Side-chain changes in a minibinder against a TetR family regulator

The starting design is a 63-residue, three-helix minibinder modelled against a TetR family transcriptional regulator from Corynebacterium. All structures and binding effects here are computed, not measured.

Target sequence: MGEIREAKKAATRKALARAAAEIARDRGVEAMSIAAITMKVGVSQRTFHNYFDSKDDAIIEFAILCVDNLIDTITGLAQRDNLIDAVEEAVVKHLEVADEDLESFFSLKLMREQFDVYNKERRFDGVRELQQRVLEKTQALYPELSPLGVRVQLTAAASTAKLALDFYYSYHHDEGKQKAISLVHEAFAQLRR

Starting design: SFQRKVQILIKVAELIENILDANADGVYRVADELEEEFGDSPAVDYIVDIVRFARKAFGDLNQ

Predicted starting complex, target first:
Amino acid sequence: MGEIREAKKAATRKALARAAAEIARDRGVEAMSIAAITMKVGVSQRTFHNYFDSKDDAIIEFAILCVDNLIDTITGLAQRDNLIDAVEEAVVKHLEVADEDLESFFSLKLMREQFDVYNKERRFDGVRELQQRVLEKTQALYPELSPLGVRVQLTAAASTAKLALDFYYSYHHDEGKQKAISLVHEAFAQLRR
Amino acid sequence: SFQRKVQILIKVAELIENILDANADGVYRVADELEEEFGDSPAVDYIVDIVRFARKAFGDLNQ
């Protein structure tokens, strides 16, 4: 029962955040009111205030959800037996697929429309928040690693990926996709030695 | 082109390195380079917008 209640609360929070962003996109920021948000979701204004202090906090929640999705996309963390294998696979998959798999056009539009409103109103160390979210998401997937282990392996894997791709671009750029993939595999094999 | 994708991925890996170091100047510099060189890619535009969102919302208000 506690898990079902928490899941419903999480779903309601996301619905309110999404409604705020959609109203701002479709009707403009001035049409985005608590009344409009709550009518769109089908809840009371008291229910809104269980989750957010203001309508602007609901837009910020949507922006945070987009940042979380971007982090998941960039890191490509499919759950594997170990973190190094997961990063290697993510790099190879990005070489194989189209460039526009990161986010839907609607999410990109909403983010651009909200930057001006949000940028004047909030205090937050955005880069430290990005760092914390990457590390926390990885740690949750690999609870057997120490916090130092997570940081070391992510840093080493990111650097290894960059070096392999730069080596391909610098010395093998005419040799096609399969050569780039083979160099990524070789670099990660060296990392594991 | 595939070469262009490789260049974008090199910059994305560099961006991740700077995020892991909490190096805000590095993150913002790489984002500016991505926009300048590859700003006609929707994927690059999305990444740059997220980083600029963090920069403008969080860094500028503290000054």

The binder's first helix runs from Phe2, against target Leu95 and Tyr168, through Glu17, salt-bridged to target Lys162, to Leu20, against target Leu154. Its second helix touches target Val127. Its third lays Tyr46, Ile50 and Phe53 along the target helix bearing Ala63, Cys66 and Leu70, and sets Phe58 beside the target loop around Asp125. Every change is in the binder, and each design is built from and compared with the best design so far.

Can you tell me whether p.Tyr28Trp + p.Ala54Ser improves or worsens binding?

Prediction: Neither; it looks neutral, and the starting design stays. In the second helix, Trp28 rests on target Val127 as tyrosine did. In the third, Ser54 gives up alanine's contact with target Gly126 and only grazes target Val67 and Leu130. One aromatic ring plausibly substitutes for the other.

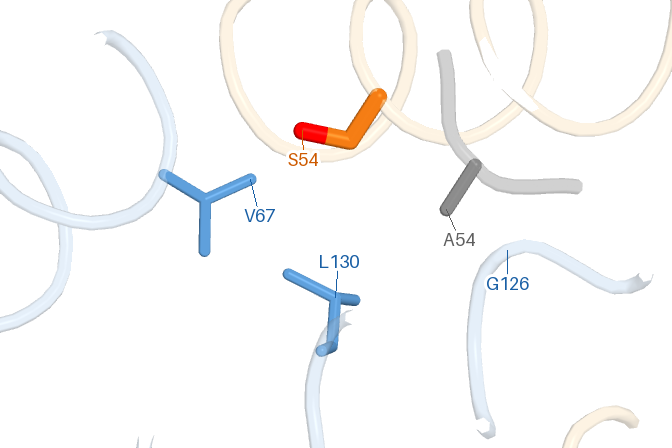
The p.Ala54Ser site with target Val67, Gly126 and Leu130, showing the old side chain in gray, the new in orange and target residues in blue. Dashes in these pictures mark polar contacts in a single prediction; a bond that most other predictions lack is treated as absent in the text.

Is p.Ile50Thr + p.Asp60Lys affinity-enhancing, affinity-reducing or affinity-neutral?

Prediction: Affinity-enhancing, and both third-helix changes are carried forward. The smaller, more polar Thr50 keeps isoleucine's contacts with target Cys66, Val67 and Leu70. Binder Asp60 had no stable partner, whereas lysine forms a salt bridge with target Asp56 and touches target Asn119. That charge pairing may help, though neither change is tested alone.

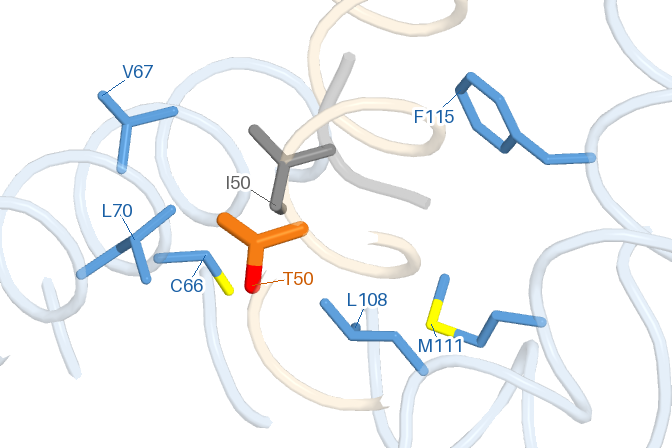
The p.Ile50Thr site with target Cys66, Val67, Leu70, Leu108, Met111 and Phe115.

How does p.Gln3Arg + p.Leu9Tyr compare with the best design so far?

Prediction: It probably underperforms, and is set aside. In the first helix, Gln3 hydrogen-bonded to target Tyr168 and the backbone of target His173; arginine trades those bonds for a salt bridge with target Asp174. Binder Leu9 touched target His94 and Leu95, but tyrosine keeps only the histidine. The new charge pair seems insufficient to repay these losses.

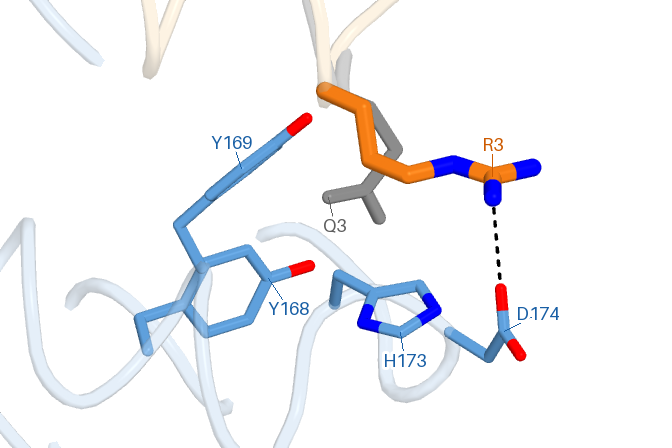
The p.Gln3Arg site with target Tyr168, Tyr169, His173 and Asp174.

Is complex formation favoured or disfavoured by p.Ala22Ser + p.Tyr46Lys?

Prediction: Strongly disfavoured, so neither is kept. Binder Tyr46 hydrogen-bonded to target Asn69 and lay against target Leu70, Thr73, Glu103 and Ser104. Lysine holds none of these contacts, and the binder shifts position. Binder loop residue 22 only skims the target either way, so losing the broad aromatic ring is the likelier cause.

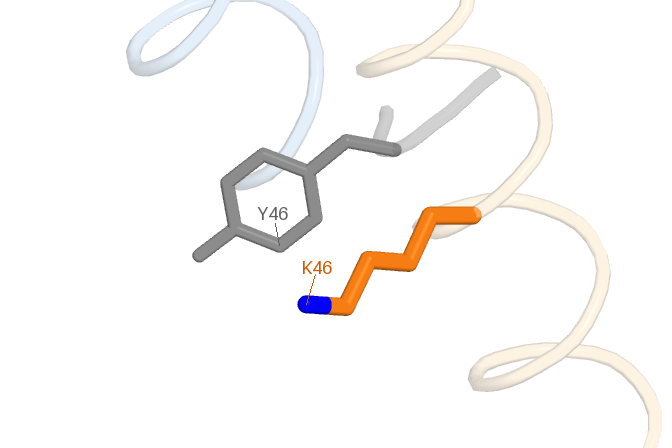
The p.Tyr46Lys site, with the old binder laid onto the new pose.

Statement: p.Arg52Trp + p.Ala57Gly would impair recognition of the target. True?

Prediction: True, recognition would be impaired, and the pair is dropped. Binder Arg52 touched target Arg112 despite their like charges, and binder Ala57 touched target Phe115. Neither replacement finds a lasting contact. Lost packing, perhaps with glycine loosening the third helix, may outweigh any relief from repulsion.

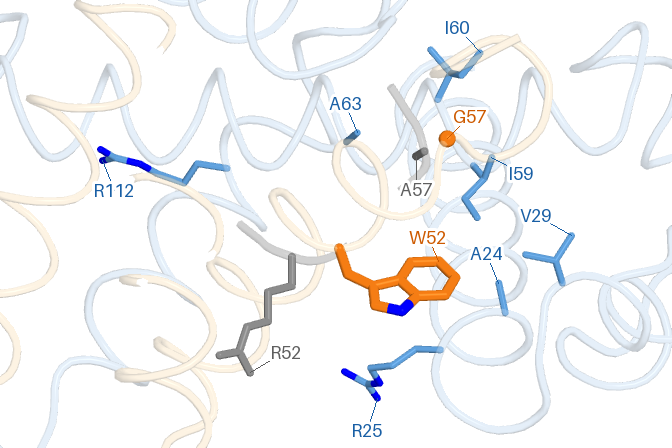
The p.Arg52Trp + p.Ala57Gly sites with target residues including Ile59, Ile60, Ala63 and Arg112.

Does p.Asp32Phe + p.Arg55Gln improve binding to the target?

Prediction: Yes, and both are carried forward. In the third helix, Arg55 sat near the similarly positive target Arg122. Neutral glutamine hydrogen-bonds to target Asp125, while its backbone bonds to that of target Gly126. Relieving repulsion may let this loop settle against the binder. Second-helix position 32 has no steady target contact before or after, although an indirect contribution remains possible.

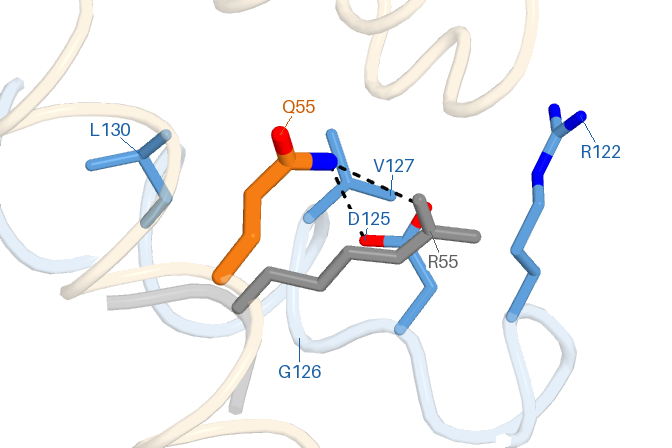
The p.Arg55Gln site with target Arg122, Asp125, Gly126, Val127 and Leu130.

Can you tell me whether p.Phe2Glu + p.Phe53Met improves or worsens binding?

Prediction: It worsens it greatly, and is discarded. Binder Phe2 nestled among target Leu95, Tyr168, Lys177 and Ala180; glutamate retains only the lysine. Binder Phe53 met target Ile59, Phe62, Ala63, Cys66 and Met111, while methionine lies instead against target Leu108, Arg112 and Phe115. Both largely nonpolar patches appear to suit a ring, but their shares of the loss cannot be separated.

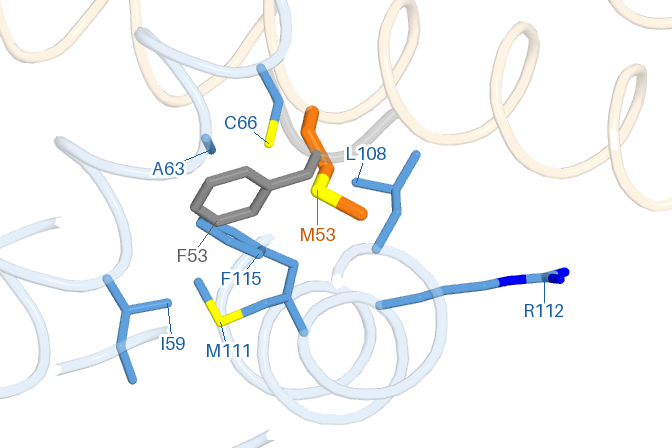
The p.Phe53Met site with target Ile59, Ala63, Cys66, Leu108, Met111, Arg112 and Phe115.

Is p.Asn23Glu + p.Ile47Ser affinity-enhancing, affinity-reducing or affinity-neutral?

Prediction: Sharply affinity-reducing, so neither is kept. Binder loop residue 23 just brushes target Val127 in both forms, and third-helix Ser47 loses isoleucine's faint contact with target Leu70. The binder moves, and its Tyr46 loses the hydrogen bond to target Asn69. The changed residues' own contacts explain little; isoleucine may support the binder's fold.

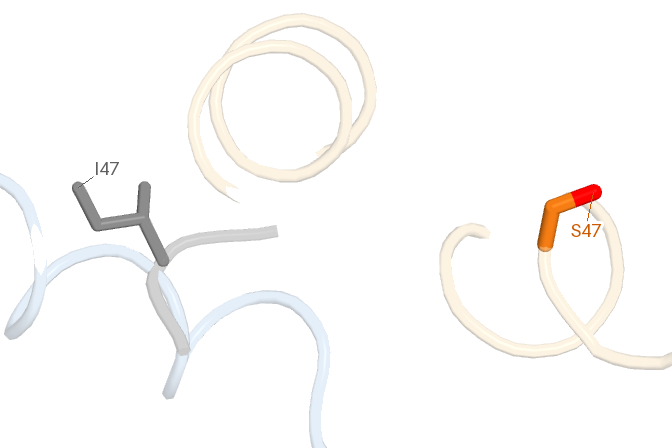
The p.Ile47Ser site, with the old binder superposed on the new pose.

How does p.Gln55Met compare with the best design so far?

Prediction: It probably outperforms it, and is carried forward. Methionine gives up glutamine's hydrogen bond to target Asp125, keeps the backbone bond to target Gly126, and lies against target Asp125, Val127 and Leu130. Binder Asp45 also gains a salt bridge with target Arg112. This lone change suggests that a flexible nonpolar chain suits the valine and leucine surface better than an amide does.

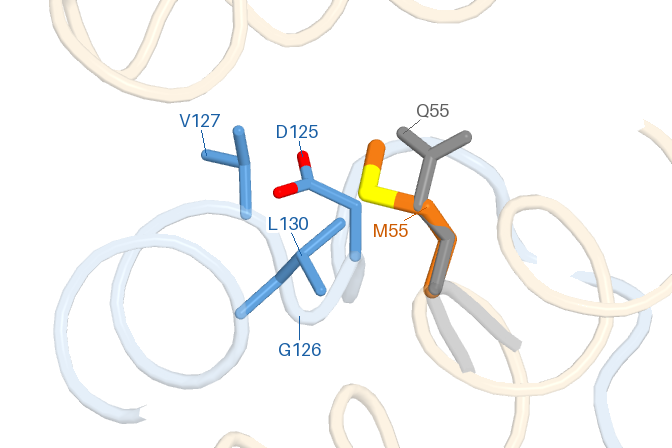
The p.Gln55Met site with target Asp125, Gly126, Val127 and Leu130.

Is complex formation favoured or disfavoured by p.Ile19Tyr + p.Ala43Tyr?

Prediction: Strongly disfavoured, and the pair is dropped. In the first helix, Tyr19 keeps target Leu130 but exchanges target Gln131 for Val134. In the third, Tyr43 keeps target Leu102 and adds a hydrogen bond to target His94. Farther along, binder Arg52 and Lys56 lose target Phe115, so the added bulk may disturb how that helix sits.

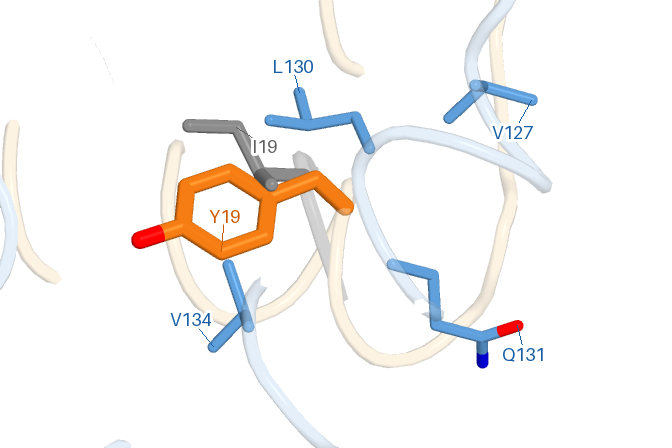
The p.Ile19Tyr site with target Val127, Leu130, Gln131 and Val134.

Statement: p.Ile19Ala + p.Leu20Ile would impair recognition of the target. True?

Prediction: True, recognition would suffer, and neither is kept. Binder Ala19 still touches target Leu130 but no longer reaches target Gln131. Binder Ile20 preserves leucine's contact with target Leu154 and its backbone bond to target Gln131. Reduced packing at 19 could be responsible, as could isoleucine's branching near the backbone, which suits helices less well.

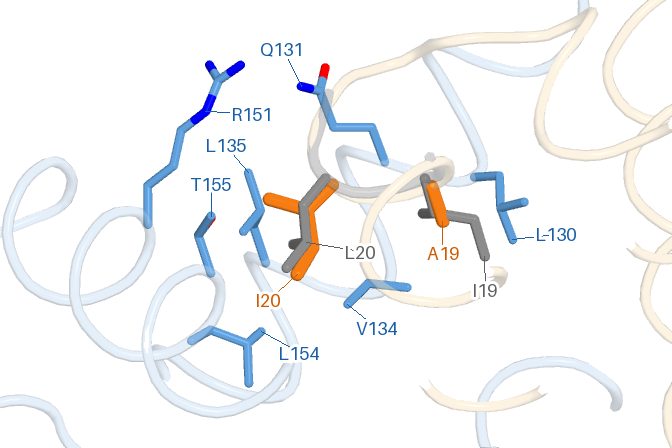
The p.Ile19Ala + p.Leu20Ile sites with target residues including Leu130, Gln131 and Leu154.

Does p.Ala43Thr + p.Phe58Ala improve binding to the target?

Prediction: No, it makes binding much worse, and is discarded. Binder Thr43 touches target Leu102 as alanine did. Binder Phe58 spanned target Ile60, Ala63, Ile64, Val67, Gly126, Glu129 and Leu130, of which alanine reaches only Glu129. Emptying this mostly hydrophobic pocket is the likelier cause.

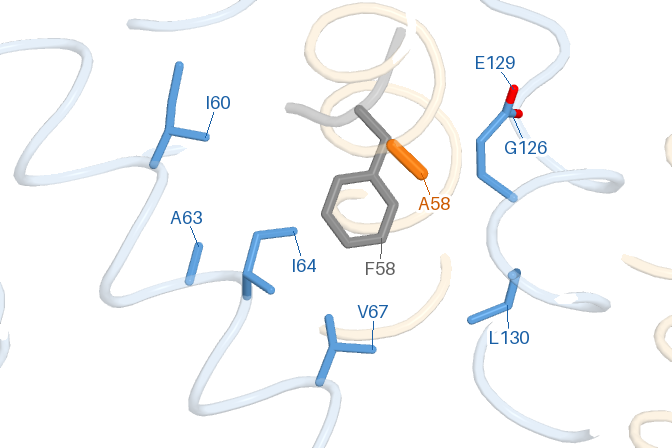
The p.Phe58Ala site with target Ile60, Ala63, Ile64, Val67, Gly126, Glu129 and Leu130.

Can you tell me whether p.Asp49His improves or worsens binding?

Prediction: It worsens it, so aspartate stays. From the third helix, histidine still touches target Leu108 and Arg112 and adds target Lys109, but aspartate's salt bridge with that arginine disappears. This positive patch seems to prefer a negative charge to a mostly neutral ring.

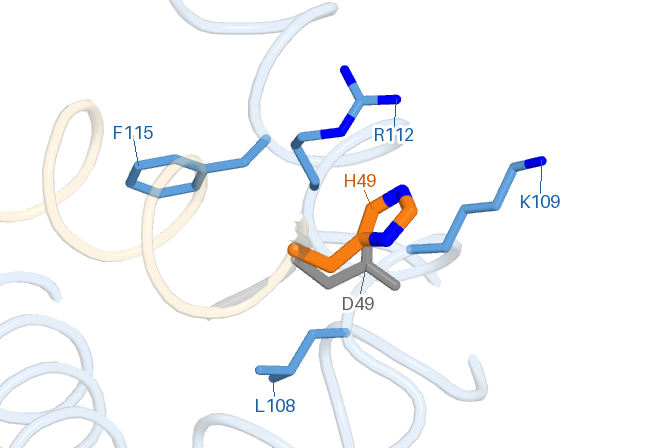
The p.Asp49His site with target Leu108, Lys109, Arg112 and Phe115.

Is p.Ala22Tyr + p.Phe58Ile affinity-enhancing, affinity-reducing or affinity-neutral?

Prediction: Strongly affinity-reducing, and the pair is set aside. In the binder loop, Tyr22 keeps target Arg128 and adds target Val127. Binder Ile58 retains only target Ile64 and Glu129 from the ring's pocket, suggesting that hydrophobicity without phenylalanine's reach is insufficient.

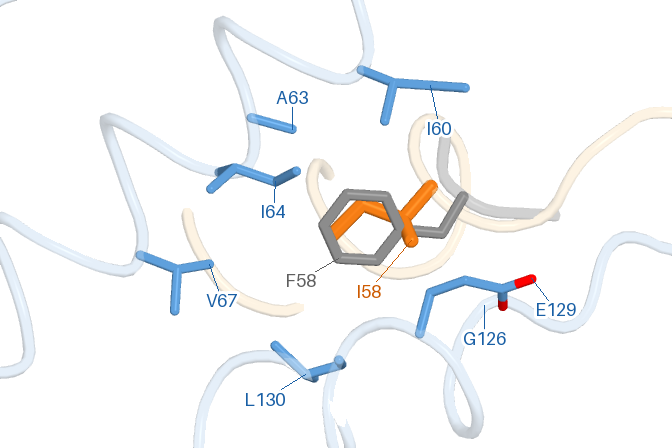
The p.Phe58Ile site with target residues including Ile60, Ile64, Val67 and Glu129.

How does p.Gly59Ala compare with the best design so far?

Prediction: It probably underperforms, so glycine stays. Late in the third helix, Gly59 lay lightly beside the target loop. Alanine presses on target Phe124 and Asp125, while binder Asp45, Asp49 and Arg52 lose contacts with target Arg112, Leu108 and Phe115, respectively. Even a methyl group may nudge the helix out of place.

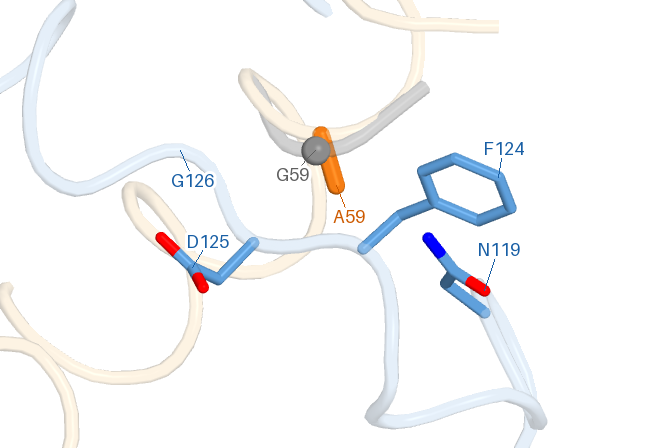
The p.Gly59Ala site with target Asn119, Phe124, Asp125 and Gly126.

Is complex formation favoured or disfavoured by p.Asp21Leu + p.Phe58Ile?

Prediction: Disfavoured, and neither is kept. At the end of the first helix, Leu21 grazes target Gln131, as aspartate did, and also target Thr155. Binder Ile58 again reaches only target Ile64 and Glu129, probably underfilling the pocket. The setback is smaller than with p.Ala22Tyr + p.Phe58Ile, suggesting that the accompanying change matters too.

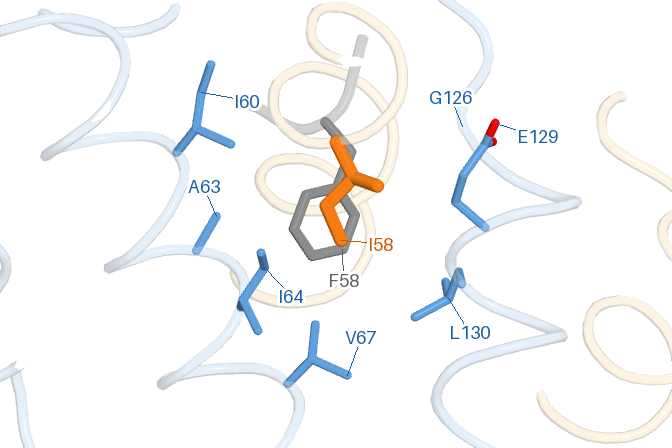
The p.Phe58Ile site among target residues including Ala63, Ile64, Glu129 and Leu130.

Statement: p.Tyr28Val would impair recognition of the target. True?

Prediction: True, recognition would be impaired, so tyrosine stays. Binder Tyr28 leaned on target Arg122, whereas valine finds no stable partner. In the same helix, Ala24 loses target Asp125 and Glu35 loses its salt bridge with target Arg112. A large ring may help seat this helix, consistent with tryptophan being tolerated in the earlier pair.

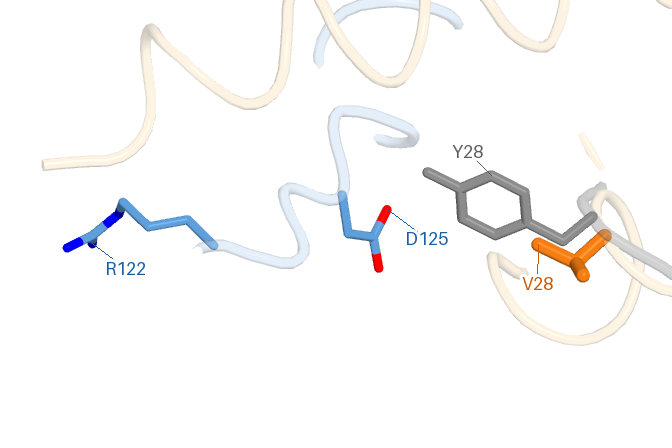
The p.Tyr28Val site with target Arg122 and Asp125.

The best design overall carries p.Asp32Phe + p.Ile50Thr + p.Arg55Met + p.Asp60Lys. It is predicted to bind far better than the start, with a confidently modelled interface.

Final design: SFQRKVQILIKVAELIENILDANADGVYRVAFELEEEFGDSPAVDYIVDTVRFAMKAFGKLNQ

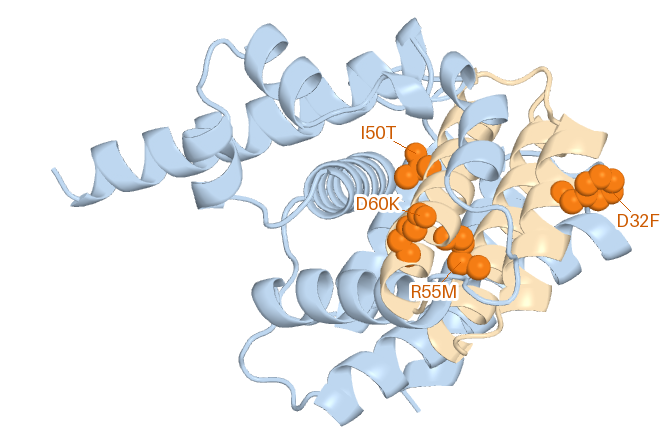
The whole final complex, with the target pale blue, the binder pale orange and side chains that differ from the start as orange spheres.

The predictions favour a binder that grips this target mainly through its first and third helices. Aromatic side chains at binder positions 2, 46, 53 and 58 appear to carry the packing, supported by a hydrogen-bonding Gln3 and aliphatic residues at 9, 19, 20 and 47, though this evidence comes from paired changes. Single changes give firmer support to nonpolar methionine at 55, negative aspartate at 49, tiny glycine at 59 and an aromatic ring at 28. Binder Thr50 and Lys60 are favoured together, with the lysine finally lying against target Tyr118 rather than Asp56, while the contribution of binder Phe32 remains unresolved. The predictions argue against shrinking the aromatic anchors or replacing them with charged residues, adding bulk at 59 or at 19 and 43 together, and placing a positive charge at 55 beside target Arg122.